# Side-chain replacements in a nanobody designed against a Vibrionales DUF2799 protein

Target, a DUF2799 domain-containing protein from Vibrionales: MKKISYLTVFLLLGCSSVPQTAEEYWFGQGERFGSRGHNIETDALAKMKEKVPFNEAAYLDGYNKGISEYCDPFQAFEKGIRGVRYTGQCDEQKEVVMIKAEWQRGWDAFIGYDFGYK

Starting binder, a nanobody (VHH): EVQLVESGGGVVQPGGSLRLSCAASGFTFSLHAMYWYRQAAGIERELIASIKVDGGTNYVDSVKGRFTISRDNSENTMYLQMNSLRAEDTGLYYCAKNKKNYLGSAPPNPDDLYWGQGTLVTVSS

A model of the two together, with the target as the first chain:
Amino acid sequence: MKKISYLTVFLLLGCSSVPQTAEEYWFGQGERFGSRGHNIETDALAKMKEKVPFNEAAYLDGYNKGISEYCDPFQAFEKGIRGVRYTGQCDEQKEVVMIKAEWQRGWDAFIGYDFGYK
Amino acid sequence: EVQLVESGGGVVQPGGSLRLSCAASGFTFSLHAMYWYRQAAGIERELIASIKVDGGTNYVDSVKGRFTISRDNSENTMYLQMNSLRAEDTGLYYCAKNKKNYLGSAPPNPDDLYWGQGTLVTVSS
């Protein structure tokens, strides 16, 4: 009875098609925040940690993946020309020199277009 | 509110040892690189040791082999074990953390750090 109950509960709760593990949840949240260029310590993090047991390693892994995607040097000009301020989001990326140059080029076009700079 | 509180400073003779602690609060400690700086009289603060989010450490040459930085994420505390102390190690010791996403792969910009109040280490006969 006890053995069957524990096994039944695990099978019903452990189905990957229904419940998400804390590891899967936190990797996904890390990736979501990183891919949007958000700070690793977001305002929402405290509330999320109360709802799902925090998996630090999964969150860090997801965030590192997401921020690497956000910091794509071929997308840096687009961020700048849309008026996204560079605040050091990509300072630790190996391609940072190209990223900052393209972002600045986009930013210069943004301020010239919107403020009659040209 | 971010708080960093150093402790463990004191007066010690040359060749002695001290262990500094930095108690952290107001943020998720395990997600941030942490740093020890020191400031001797009349000199700017200098980075002496760092510990990355992944646990990797770096030291300036003057303390390598004598000082050990460590962290305990379950206690939200960083440590600096200082052995074989010398007179030139005298100064204020500060712990610091980056204000934003910075994993510790390079020395931080000092303007982007939160600072503790410092703990005094005096090495004298």
């Amino acid at each position: 009875m006890k053995k069957i109950s524990y096994l039944t509960v695990f099978l019903l709760l452990g189905c990957s098609s229904v419940p998400q593990t804390a590891e899967e949840y936190w990797f996904g949240q890390g990736e979501r925040f990183g891919s949007r260029g958000h700070n690793i310590e977001t305002d929402a993090l405290a509330k999320m940690k109360e709802k799902v047991p925090f998996n630090e390693a999964a969150y860090l892994d997801g965030y590192n993946k997401g921020i690497s995607e956000y910091c794509d040097p071929f997308q840096a000009f687009e961020k700048g020309i849309r008026g996204v301020r560079y605040t050091g989001q990509c300072d630790e990326q190996k391609e940072v020199v190209m990223i900052k140059a393209e972002w600045q080029r986009g930013w210069d076009a943004f301020i010239g277009y919107d403020f009659g700079y040209k | 509110e971010v708080q960093l509180v150093e402790s463990g400073g004191g007066v010690v003779q040359p060749g002695g040892s001290l262990r500094l602690s930095c108690a952290a609060s107001g943020f998720t400690f395990s997600l941030h690189a942490m740093y020890w700086y020191r400031q001797a009289a009349g000199i700017e603060r200098e980075l002496i040791a760092s510990i990355k989010v992944d646990g990797g450490t770096n030291y300036v040459d003057s303390v390598k082999g004598r000082f050990t930085i460590s962290r305990d994420n379950s206690e939200n505390t960083m440590y600096l074990q200082m052995n074989s102390l010398r007179a030139e190690d005298t100064g204020l010791y500060y712990c610091a953390k980056n204000k934003k996403n910075y994993l510790g792969s390079a020395p931080p910009n000092p303007d982007d750090l939160y600072w503790g109040q410092g703990t005094l280490v005096t090495v004298s006969s």

The site combined hydrophobic and acidic surfaces on the target's helices and loops. Binder Leu31 lay in a patch formed by target Ile40, Phe54, Tyr59 and Leu60, while its neighbours in the first binding loop (CDR1) hydrogen-bonded to target Glu41, Lys49 and Glu56. CDR2 touched target Leu60, and CDR3 reached target Tyr63 and Glu92.

All structures were predicted, and every binding outcome was computed from them rather than measured. Residues are numbered sequentially along each chain, without an antibody numbering scheme. Each design was made from, and compared with, the best one so far, called the reference.

## CDR1 and the hydrophobic patch

The first design changed binder leucine 31 to methionine and leucine 103 to tyrosine. Leu31 had occupied the hydrophobic patch, and Leu103 in CDR3 had rested against target Glu92 with a backbone hydrogen bond. According to the model, the pair likely diminished binding. No reliable bound position emerged. Either replacement could have disturbed the fit, and their effects could not be separated.

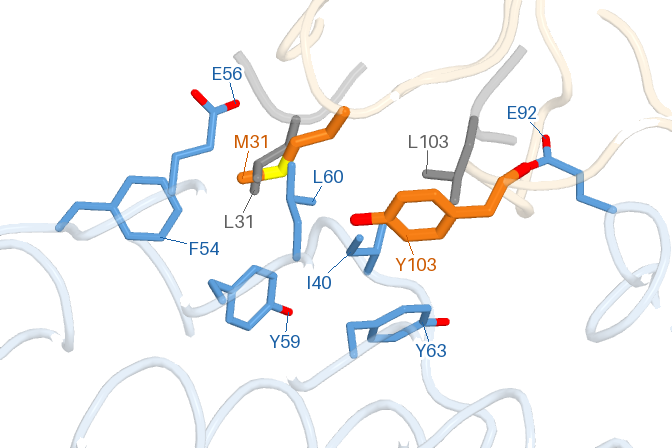
Binder leucine 31 to methionine and leucine 103 to tyrosine near target Ile40, Phe54, Leu60 and Glu92, with old side chains gray, new ones orange and target residues blue. These views use one predicted model apiece and draw its polar contacts as dashes; the text counts only contacts that most of the models share.

In CDR1, phenylalanine 27 and threonine 28 were both changed to histidine. Phe27 had only grazed target Glu41, whereas Thr28 had hydrogen-bonded to target Glu41 and Lys49. Taken alone, this design was expected to bind less tightly than the reference. Its placement was uncertain, possibly because a ring could not reproduce the short hydrogen bonds of threonine, although losing Phe27 could also have altered the loop.

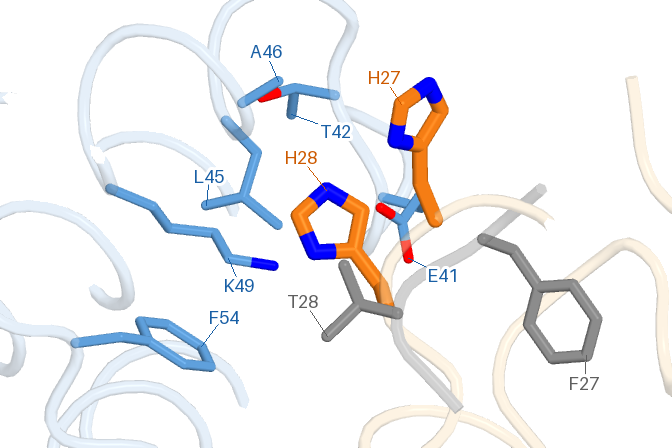
Binder phenylalanine 27 and threonine 28 to histidine, overlaid on the reference near target Glu41, Leu45 and Lys49.

Next, CDR2 valine 53, which had leaned on target Leu60, was changed to leucine. The design underperformed the reference in predicted binding and had no well-defined position on the target. Since both side chains are hydrophobic, the extra length or different branching of leucine probably suited this spot less well.

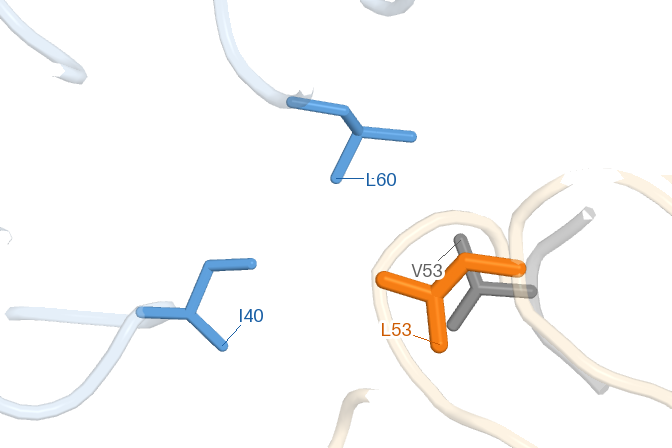
Binder valine 53 to leucine beside target Ile40 and Leu60.

## CDR2 and the loops on either side

Aspartate 54 to asparagine in CDR2 was combined with lysine 100 to histidine in CDR3. Asp54 had made no lasting contact, and Lys100 had brushed target Asn39, Thr87 and Gly88. Predicted affinity was higher, and both replacements were carried forward. Binder His100 settled against target Thr87, while Asn54 still lacked a steady partner. Elsewhere, binder Lys52 gained a salt bridge to target Glu92, and binder Leu103 met target Tyr63. The histidine ring may have offered a firmer surface than flexible lysine, and removing a negative charge may have suited the acidic site, but neither change was tested alone.

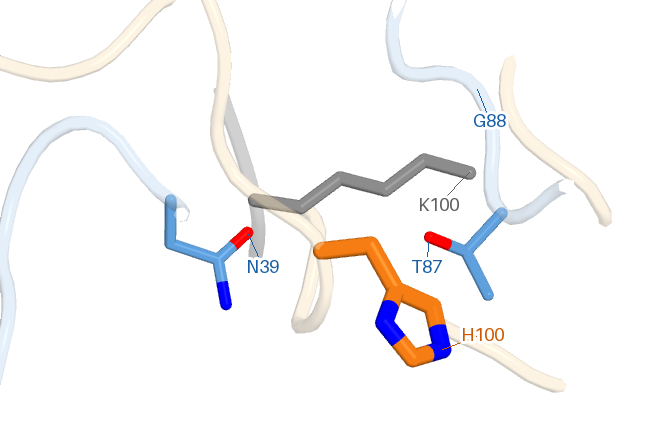
Binder lysine 100 to histidine beside target Asn39, Thr87 and Gly88.

The following design paired binder threonine 28 to lysine with valine 53 to leucine. Thr28 had hydrogen-bonded to target Glu41, and Val53 had touched target Leu60. The combination greatly weakened predicted affinity, leaving no dependable model of the complex. Leucine had already been unfavourable alone, and loss of the threonine hydroxyl may have added to the cost.

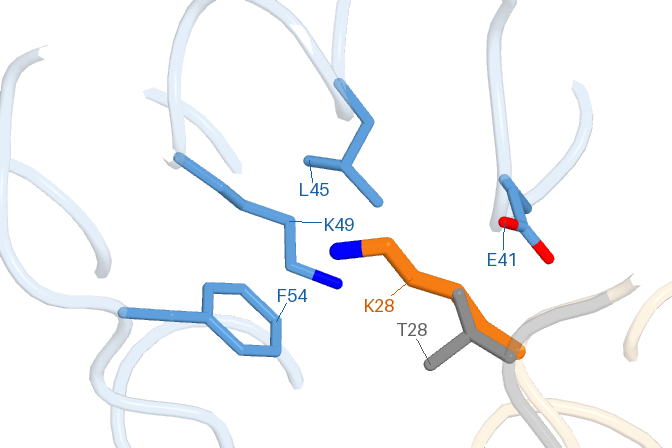
Binder threonine 28 to lysine, overlaid on the reference near target Glu41, Leu45, Lys49 and Phe54.

Binder valine 53 to phenylalanine was then joined with alanine 106 to tyrosine in CDR3. The old residues had lain against target Leu60 and Asp91, respectively. By the model's account, binding likely fell sharply. The nanobody could not be placed with certainty, perhaps because one or both aromatic rings crowded a space that had held a small side chain.

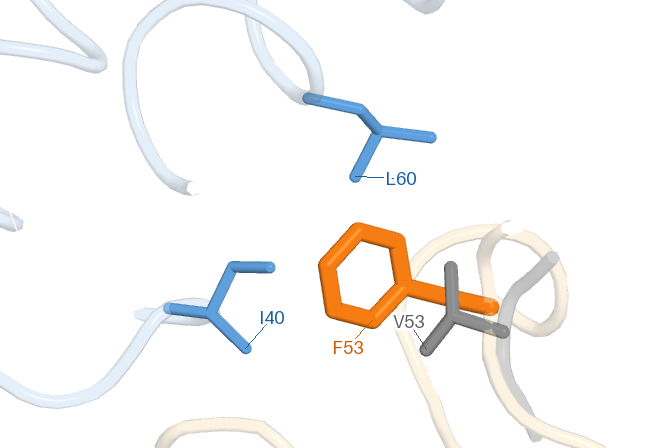
Binder valine 53 to phenylalanine beside target Ile40 and Leu60.

Another design changed binder leucine 31 to arginine and valine 53 to isoleucine. Both had touched target Leu60, with Leu31 also reaching target Ile40, Phe54, Glu56 and Tyr59. This design was expected to bind far less tightly than the reference, and its contacts could not be assigned. Burying a charge in a largely hydrophobic patch was a plausible cause, though the larger side chain at position 53 may have contributed.

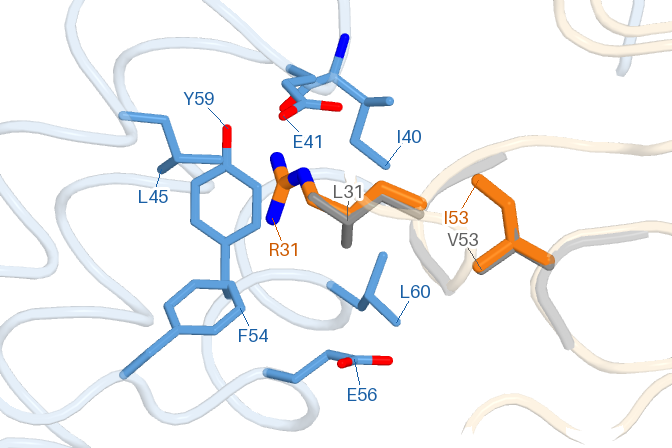
Binder leucine 31 to arginine and valine 53 to isoleucine, overlaid on the reference near target Ile40, Phe54, Glu56 and Leu60.

## Around target Glu92

CDR3 serine 105, whose backbone had hydrogen-bonded to target Glu92, was changed to glycine. Modelled binding far outperformed the reference, and the replacement was kept. Gly105 itself only skimmed target Glu92, but binder Asn101 now lay against target Asn39 and Ile40 and hydrogen-bonded to the backbone of target Glu41. Binder Tyr102 lost contact with target His38. Glycine permits backbone angles that other residues disfavour, so it may have let CDR3 settle more closely several residues away.

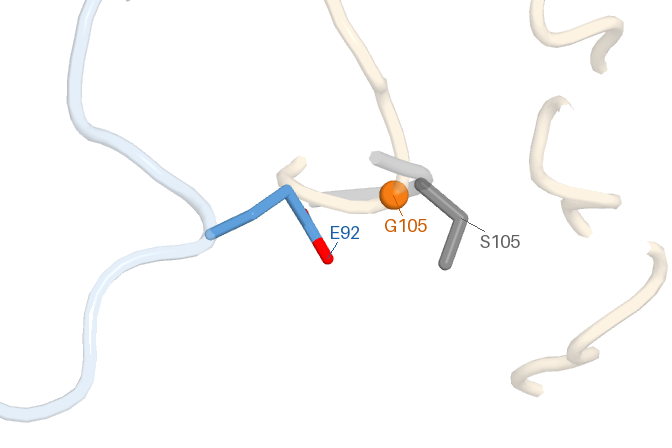
Binder serine 105 to glycine beside target Glu92.

Binder leucine 31 to aspartate was next combined with lysine 52 to glutamate. Leu31 had contacted target Ile40, Glu56 and Leu60, and Lys52 had formed the salt bridge with target Glu92. Computed affinity was much lower, with no trustworthy bound arrangement. Each replacement put a negative charge near a target glutamate while removing a hydrophobic or ionic contact, so either could have been responsible.

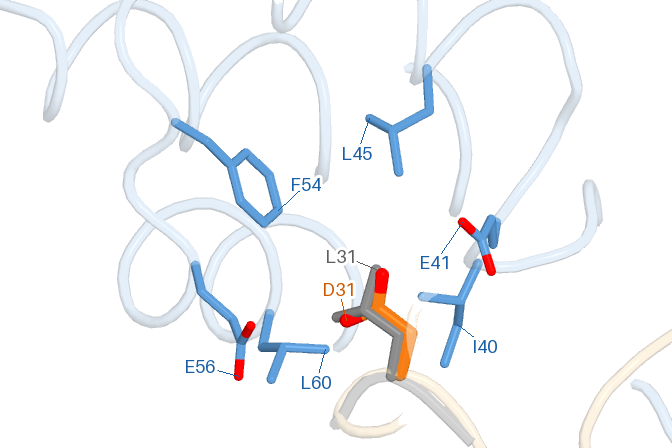
Binder leucine 31 to aspartate, overlaid on the reference near target Ile40, Phe54, Glu56 and Leu60.

CDR3 glycine 104, in marginal contact with target Glu92, was changed to asparagine. This replacement greatly weakened predicted affinity. Asn104 pressed against that glutamate, but binder Lys52 lost its packing there, and binder Tyr102 lost its packing against target Thr87. The added side chain appeared to gain one contact by displacing more useful ones.

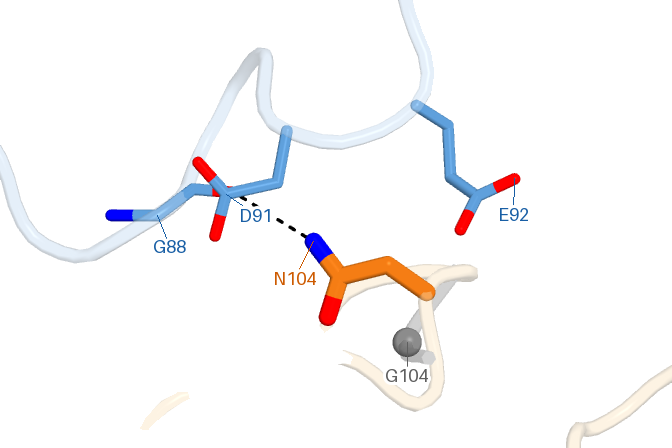
Binder glycine 104 to asparagine beside target Gly88, Asp91 and Glu92.

## The target loops at Asn39–Glu41 and Thr87–Glu92

In CDR3, tyrosine 102 to glutamine was paired with alanine 106 to tyrosine. Tyr102 had lain across target Asn39, Thr87, Gly88 and Gln89, hydrogen-bonding to Thr87, and binder Ala106 had touched target Asp91. The model indicated that binding likely diminished greatly, and it gave no settled complex. Loss of the broad ring at position 102, added bulk at 106, or both could have explained this.

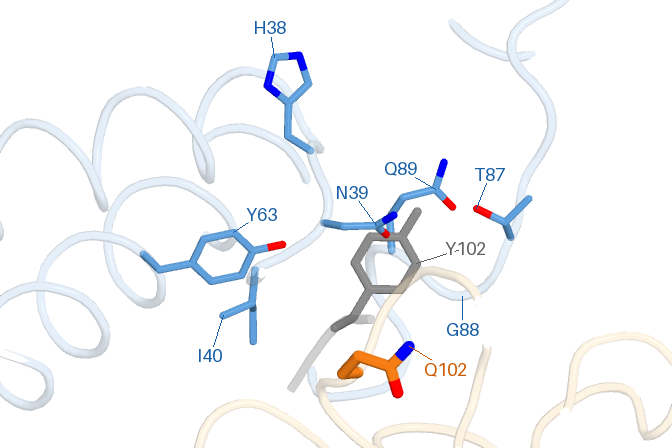
Binder tyrosine 102 to glutamine, overlaid on the reference near target Asn39, Thr87, Gly88 and Gln89.

CDR1 histidine 32, a hydrogen-bond partner of target Glu41, was changed to arginine. This design was expected to bind far less tightly than the reference, and its position on the target was unresolved. Although arginine often pairs well with glutamate, its length probably did not suit a contact made by the compact histidine ring.

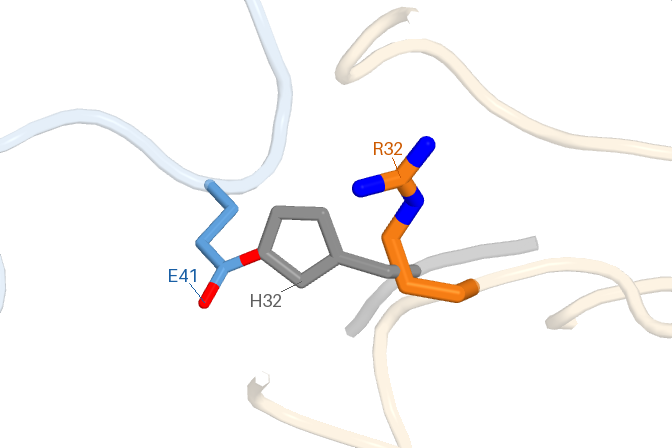
Binder histidine 32 to arginine beside target Glu41.

Two CDR3 replacements followed, alanine 106 to glycine and proline 110 to arginine. Ala106 had rested on target Asp91, while Pro110 had no regular contact. The design outperformed the reference in predicted binding, and both changes were retained. Gly106 lightly touched target Asp91 and Glu92, and binder Arg110 found no steady partner, so the contacts did not explain the gain. Greater loop freedom or a more positive charge could have helped.

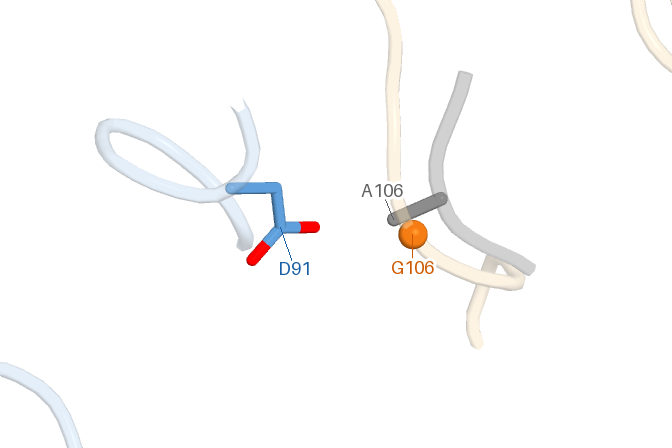
Binder alanine 106 to glycine beside target Asp91.

Binder tyrosine 102 was then changed to threonine. It had hydrogen-bonded to target Asn39 and Thr87 and covered both, along with target Gly88 and Gln89. Predicted affinity was much lower. Thr102 reached only target Gly88, and neighbouring binder Asn101 lost its hydrogen bonds to target Asn39, Ile40 and Glu41, although binder Leu31 regained target Tyr59. Threonine was probably too short to span the two target loops and support its neighbour.

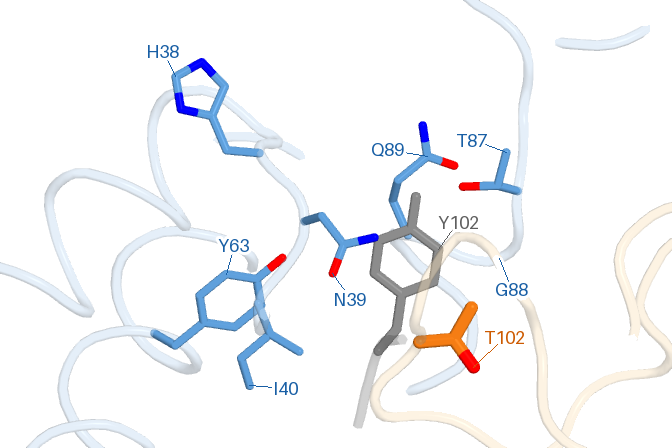
Binder tyrosine 102 to threonine beside target Asn39, Thr87, Gly88 and Gln89.

Binder tyrosine 102 to tryptophan was combined with glycine 104 to arginine. Tyr102 had bridged the same loops, and Gly104 had grazed target Asp91 and Glu92. The pair greatly weakened computed affinity, and no credible binding geometry was found. Tryptophan is larger than tyrosine and lacks its hydroxyl, but crowding at position 104 might have been sufficient alone.

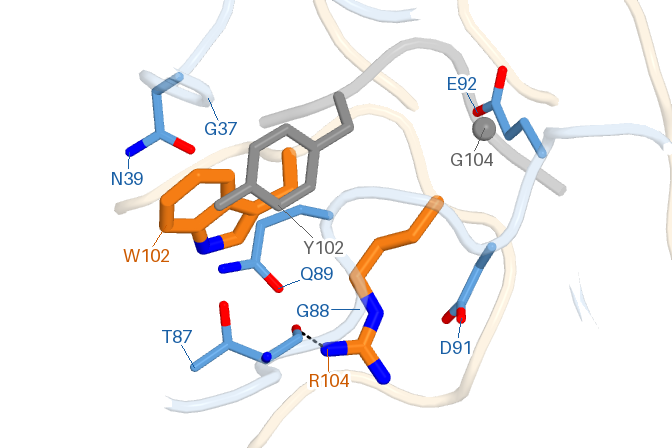
Binder tyrosine 102 to tryptophan and glycine 104 to arginine near target Asn39, Thr87, Asp91 and Glu92.

## The whole interface

The best design carried aspartate 54 to asparagine, lysine 100 to histidine, serine 105 to glycine, alanine 106 to glycine and proline 110 to arginine. It was predicted to bind far better than the starting nanobody, with a confidently modelled interface.

Final sequence: EVQLVESGGGVVQPGGSLRLSCAASGFTFSLHAMYWYRQAAGIERELIASIKVNGGTNYVDSVKGRFTISRDNSENTMYLQMNSLRAEDTGLYYCAKNKHNYLGGGPPNRDDLYWGQGTLVTVSS

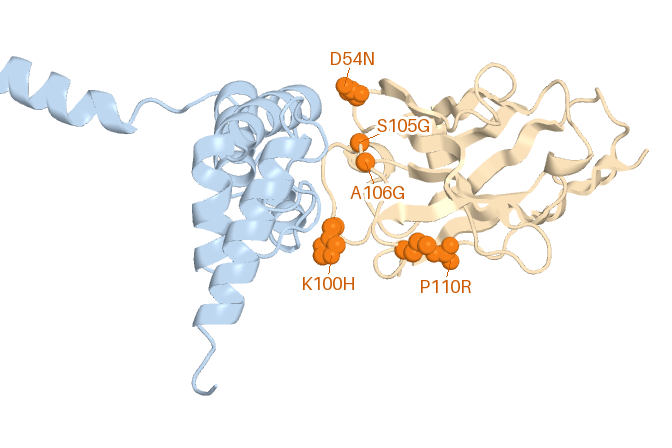
The final complex, with the target pale blue, the binder pale orange and side chains that differ from the start as orange spheres.

At the hydrophobic patch, the predictions favoured modest aliphatic side chains: binder Leu31 against target Ile40, Phe54 and Leu60, and binder Val53 against target Leu60. Beside it they favoured compact hydrogen-bonding residues, binder Thr28 and His32, at target Glu41. Binder Ser30 bonded to target Glu56 but was never varied.

Along the target loops, they favoured binder Tyr102, whose ring and hydroxyl suited the span from target Asn39 to Thr87–Gln89, and a positive binder Lys52 opposite target Glu92. Binder His100 rested on target Thr87, binder Asn101 hydrogen-bonded along target Asn39–Glu41, and binder Leu103 covered target Ile40, Tyr63 and Asn64. Glycines were preferred at binder positions 104 to 106, with single replacements supporting this at 104 and 105.

The predictions disfavoured enlarging binder Val53 or Gly104, shortening Tyr102, and placing arginine at position 32. Charge at binder position 31, charge reversal at 52 and bulk at 28 or 106 also appeared best avoided, although that evidence came only from paired replacements.